Target, the sulfur carrier protein ThiS from Staphylococcus: MVNTKEVSLMNLNINGDAFEIDRLMTIAELIECLEIEGKRIAIELNGQVIKRSLWPTYTLSDNDQIEILEFVGGG

Starting minibinder: ETEEEREERFEILIGEIIKYAEELGLYEDAEEVREMLMEMSKEELSEFFGKVLEKADENGDDYEDELLELFAAFFIIRKAKQ

Predicted starting complex, target first:
Amino acid sequence: MVNTKEVSLMNLNINGDAFEIDRLMTIAELIECLEIEGKRIAIELNGQVIKRSLWPTYTLSDNDQIEILEFVGGG
Amino acid sequence: ETEEEREERFEILIGEIIKYAEELGLYEDAEEVREMLMEMSKEELSEFFGKVLEKADENGDDYEDELLELFAAFFIIRKAKQ
């Protein structure tokens, strides 16, 4: 039998794709989860750019619409 | 915000992007950069903006976060205009 004793599912939309998380996360924690912390990125949340300085304290909400903008330099 | 206010913000963002590109020595022609900003795909602009960021880093400039915010704001407004 497989059972999760406490499940708190939040659904995010990241770059148009559904993404489920099982707890509250900050933007910084999401970026770590996605393994993109070393990339040159910007975060648009629900139509607004969120400053990098706010990422460690900005808590994601259910149904947040996130665009991850990556800038790839050098050819 | 009104359509006029959005257009004014868009022009300010374009001007700032052009200024950074010129200061970093990437382009000499502001009209060429403006045309790129208006006509290139999101993917092509991502590569252009990446070059701006890379050049700033090579020069030791400490405004990467500023540039990232600027480029993201530009994309948001350009998307809304299309």

All structures and outcomes here are model predictions, untested by experiment.

## Step 1: E54D and E69Y

With E54D and E69Y, predicted binding is essentially unchanged, and the starting design remains the parent. Both original glutamates only graze the target. On helix 3, Asp54 forms a salt bridge with target Arg40 and a hydrogen bond to the Gly74 backbone, while Tyr69 on helix 4 rests against target Val49 and Lys51. These added contacts bring no net gain.

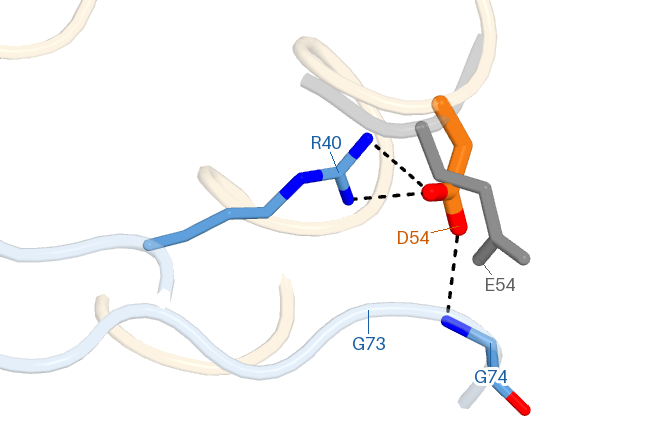
E54D beside target Arg40, Gly73 and Gly74, with the old side chain gray, the new one orange and target residues blue. These views use one predicted model apiece and draw its polar contacts as dashes; the text follows the consensus of the predictions, so the two can differ.

## Step 2: G50V and I76N

Swapping in G50V and I76N reduces predicted binding. In the parent, Gly50 lies close to target Arg40 and Phe71 through Gly73, and Ile76 leans on target Glu44. The variant has no reliable docking arrangement. Valine may crowd the interface, or polar asparagine may replace isoleucine poorly, but the effects cannot be separated.

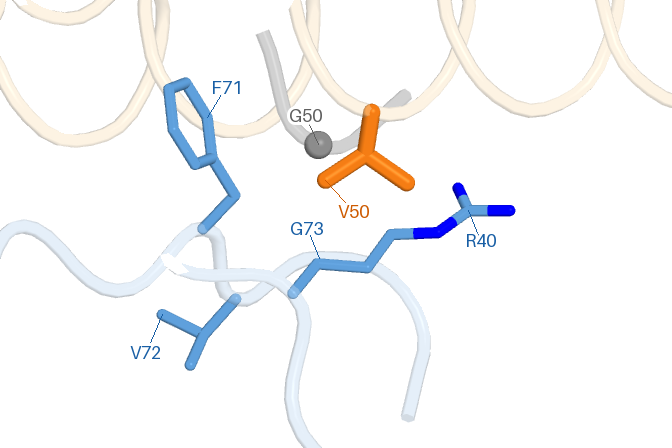
G50V with target Arg40, Phe71, Val72 and Gly73.

## Step 3: F49Y and L53R

Together, F49Y and L53R are predicted to destabilize the complex strongly. Phe49 and Leu53 on helix 3 both cover target Phe71, and Leu53 also meets target Arg40. The variant cannot be placed with confidence. Plausibly, polar groups suit this hydrophobic patch poorly, especially a positive charge beside Arg40.

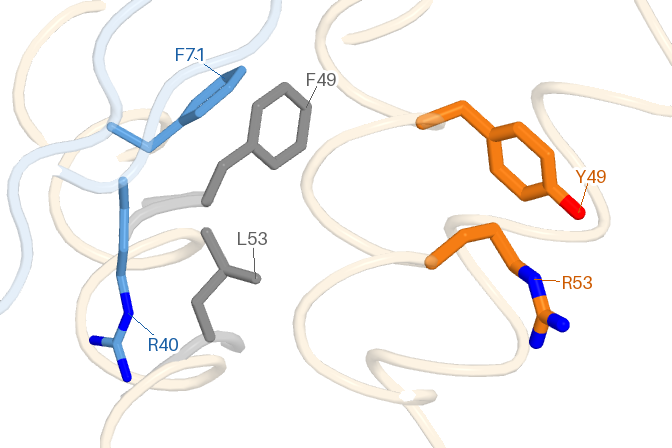
L53R and F49Y overlaid on the parent's pose, with target Arg40 and Phe71.

## Step 4: I76V

Predicted binding is improved by I76V, and this variant becomes the parent. Valine, one carbon smaller, still sits against target Glu44. Elsewhere, binder Lys79 gains a salt bridge to Glu44 and binder Leu68 gains contact with target Arg40, suggesting that the smaller side chain lets helix 4 settle more snugly.

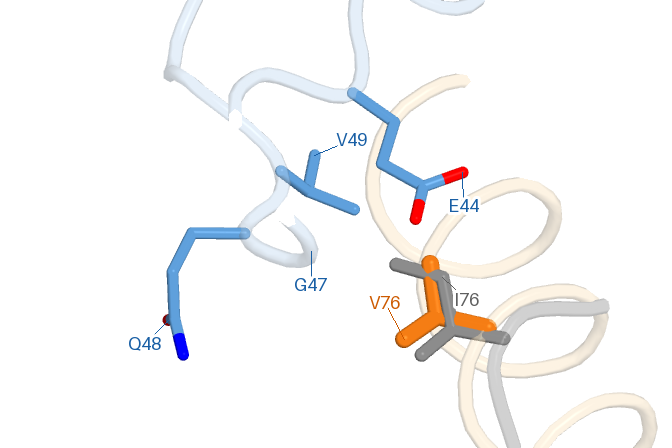
I76V with target Glu44, Gly47, Gln48 and Val49.

## Step 5: E69Y

On its own, E69Y reduces predicted binding. Glu69 in this parent lies against target Lys51, and tyrosine reaches both Lys51 and Val49. Losing a negative charge near the lysine may cost more than the ring's extra contact returns.

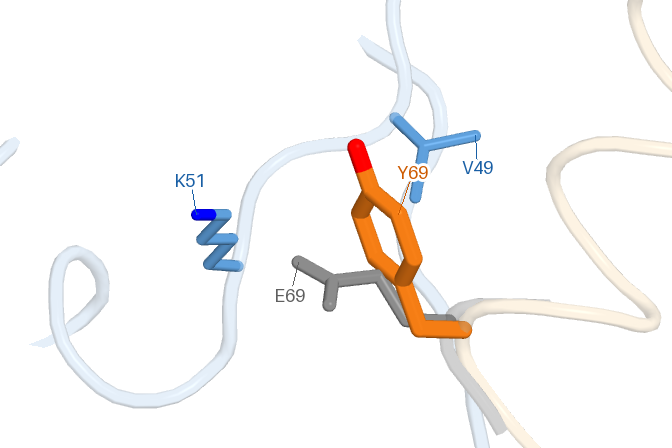
E69Y next to target Val49 and Lys51.

## Step 6: F75L and K79R

The pair F75L and K79R is predicted to stabilize the complex, and both swaps are carried forward. Their partners stay the same: Leu75 touches target Phe71, and Arg79 keeps the salt bridge to target Glu44. Arginine's broad guanidinium group may pair better with the carboxylate, though this step cannot apportion the gain.

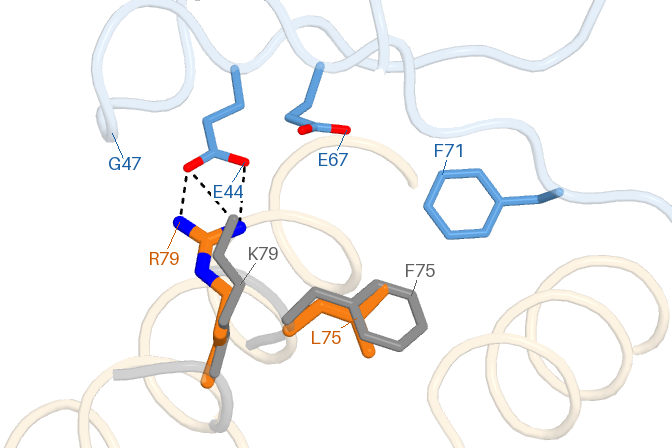
K79R and F75L with target Glu44, Gly47, Glu67 and Phe71.

## Step 7: L68Q and A72Y

With L68Q and A72Y, predicted binding is greatly reduced. The parent's Leu68 nestles against target Arg40 and Phe71, and its Ala72 against target Val49. No dependable pose emerges for the variant. Glutamine may weaken the hydrophobic patch, and tyrosine may be too large for alanine's space.

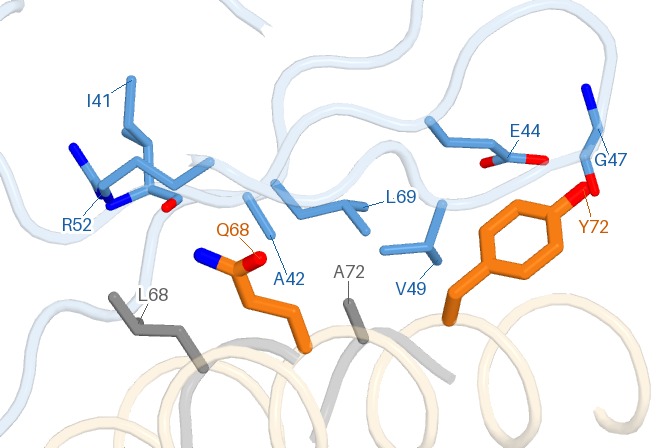
A72Y and L68Q overlaid on the parent's pose, with target residues including Ile41, Ala42, Val49 and Leu69.

## Step 8: R79M

R79M is predicted to destabilize the complex substantially. The salt bridge to target Glu44 disappears, and methionine finds no lasting partner. It is long but uncharged, so reach alone appears insufficient here.

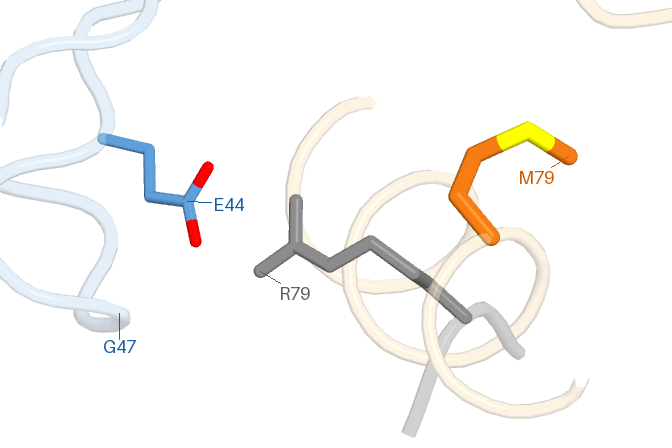
R79M near target Glu44 and Gly47.

## Step 9: S46W and L75F

Combining S46W with the reversion L75F sharply reduces predicted binding. Ser46 only brushes target Glu70 through Val72, whereas tryptophan presses on Glu70 and Phe71. Binder position 75 meets target Phe71 either way, but binder Leu53 loses its contact with target Arg40. The added bulk may shift helix 3.

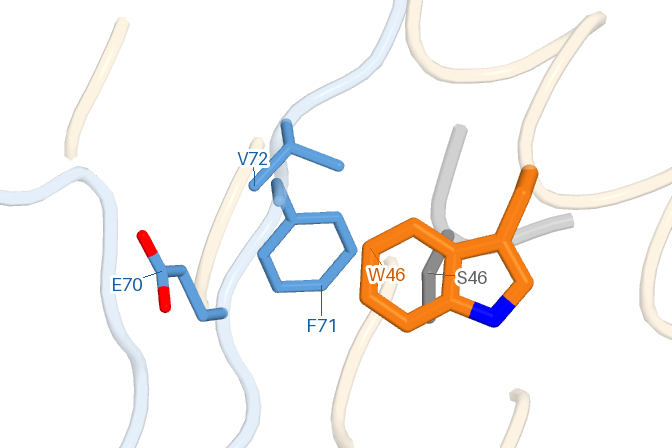
S46W with target Glu70, Phe71 and Val72.

## Step 10: R79K

Predicted binding is greatly reduced by the reversion R79K. Lysine keeps the salt bridge to target Glu44 and adds one to Glu67, so the contacts do not explain the loss. This single swap does show that arginine is favored in this parent, perhaps for its hydrogen-bonding geometry.

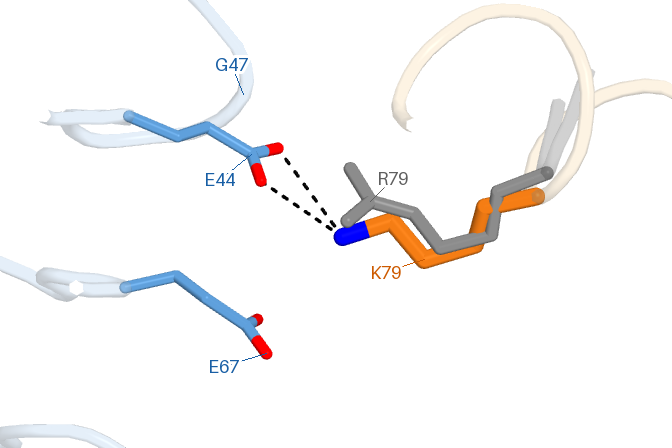
R79K with target Glu44, Gly47 and Glu67.

## Step 11: V76L

V76L is predicted to destabilize the complex. Leucine retains contact with target Glu44 and extends to Gly47, while binder Lys42 gains a salt bridge to target Glu67. Valine now outperforms both isoleucine and leucine, which suggests that room here is limited.

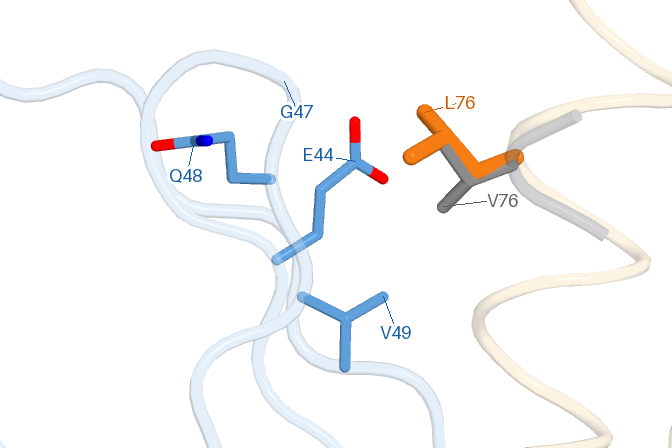
V76L beside target Glu44, Gly47, Gln48 and Val49.

## Step 12: E69I, F71I and R79Y

The triple swap E69I, F71I and R79Y leaves predicted binding much reduced. In the parent, Glu69 meets target Lys51, the binder's Phe71 meets the target's Phe71, and Arg79 pairs with target Glu44. The variant's placement is uncertain. Losing Arg79 could be enough, given steps 8 and 10, but the other swaps may contribute.

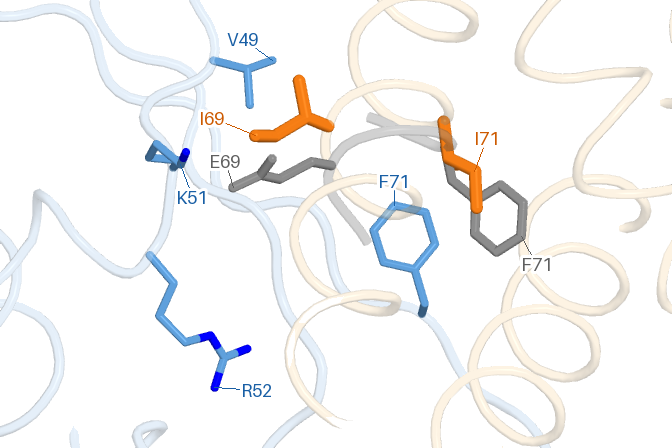
E69I and F71I with target Val49, Lys51, Arg52 and Phe71.

## Step 13: S46W and E54S

S46W with E54S is predicted to destabilize the complex severely. Trp46 again lies on target Glu70 and Phe71, and binder Leu53 again loses target Arg40. The parent's Glu54 has a salt bridge to Arg40, whereas Ser54 merely skims target Gly74 and Gly75. The parallel with step 9 casts suspicion on tryptophan, although neither step isolates it.

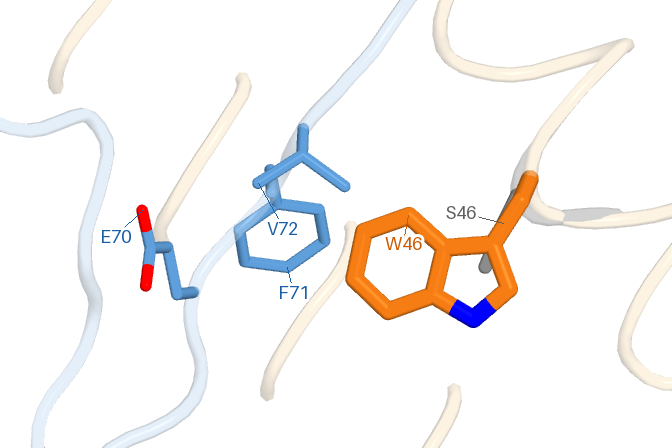
S46W with target Glu70, Phe71 and Val72, the parent overlaid on the variant's pose.

## Step 14: E54D and A73R

E54D and A73R together improve predicted binding and pass into the parent. The shorter Asp54 preserves the salt bridge to target Arg40. Arg73 lies against target Val49, which alanine hardly reaches, probably using the hydrocarbon part of its side chain. Either swap, or both, could account for the gain.

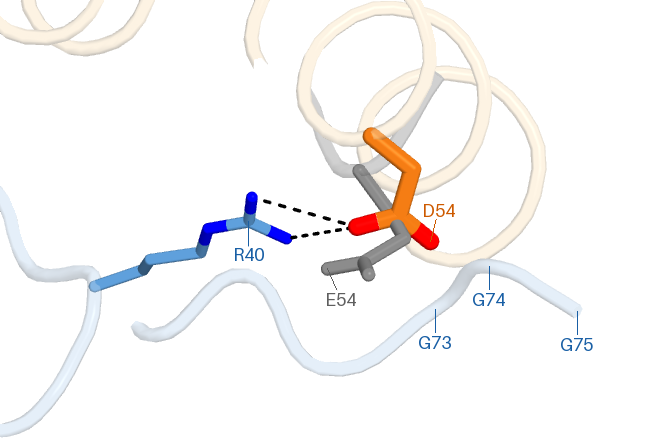
E54D with target Arg40, Gly73, Gly74 and Gly75.

## Step 15: E47R, L68I and A72G

E47R, L68I and A72G are jointly predicted to stabilize the complex, and all are kept. Ile68 adds target Ala42 to leucine's partners, Arg40 and Phe71. Gly72 gives up alanine's firm contact with target Val49, and binder position 47 remains peripheral, near target Gly73. Binder Ser46 gains a backbone-to-backbone hydrogen bond with target Val72, while binder Asp65 loses its salt bridge to target Arg52. The binder may be reseating slightly, with no single swap clearly responsible.

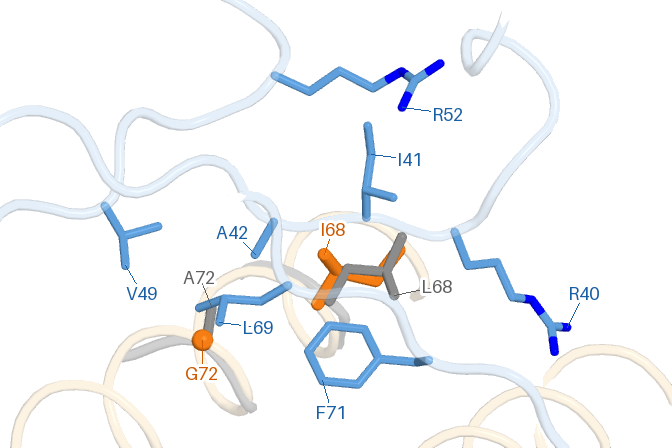
L68I and A72G with target residues including Arg40, Ala42, Val49 and Phe71.

## Step 16: A80M

With A80M, predicted binding is greatly reduced, so the parent stands. Ala80 has no consistent target contact, and the variant yields no trustworthy pose. The contacts offer no explanation.

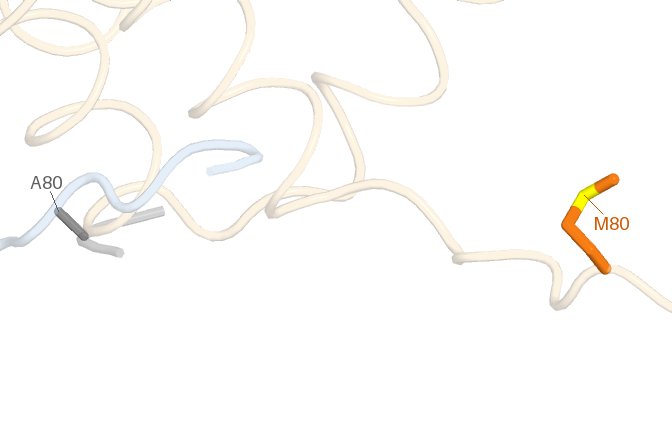
A80M overlaid on the parent's pose, with no target residue close enough to draw.

## The resulting design

The best design comes from step 15 and carries E47R, E54D, L68I, A72G, A73R, F75L, I76V and K79R. Its predicted binding is greatly improved over the start, and its interface is modelled with confidence.

Its sequence: ETEEEREERFEILIGEIIKYAEELGLYEDAEEVREMLMEMSKEELSRFFGKVLDKADENGDDYEDELIELFGRFLVIRRAKQ

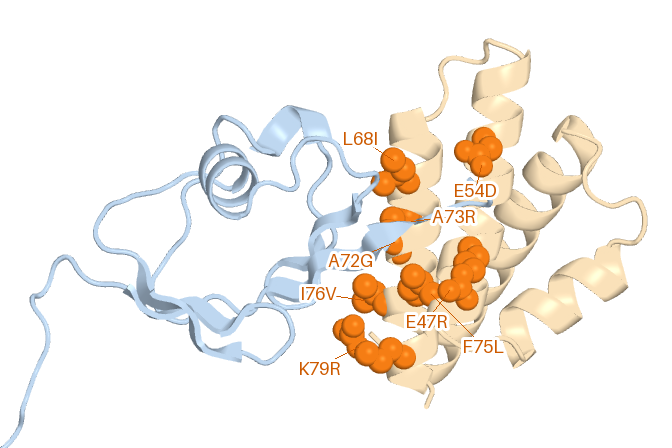
The whole final complex, with the target pale blue, the binder pale orange and side chains that differ from the start as orange spheres.

## What ThiS wants from a binder

The predictions favor a hydrophobic cradle around target Phe71, built from binder Phe49 and Leu53 on helix 3 and Ile68, Phe71 and Leu75 on helix 4. Beside it, they favor acidic side chains around target Arg40, supplied by binder Asp54, Asp57 and Glu64. Binder Ser46 and Asp54 also hydrogen-bond to the backbone of the target's C-terminal stretch.

At target Glu44, the preferred partners are a compact valine at binder position 76 and arginine at 79, where neither lysine nor methionine substitutes. Near target Val49, binder Gly72 and Arg73 fit well, though each is favored only as part of a combination.

The predictions argue against larger residues at binder position 76, methionine at 80 and tyrosine alone at 69. Combined swaps also caution against bulk at 46, 50 or 72 and polar groups in the cradle. Extra contacts are a poor guide by themselves, since several variants gain them while predicted binding falls.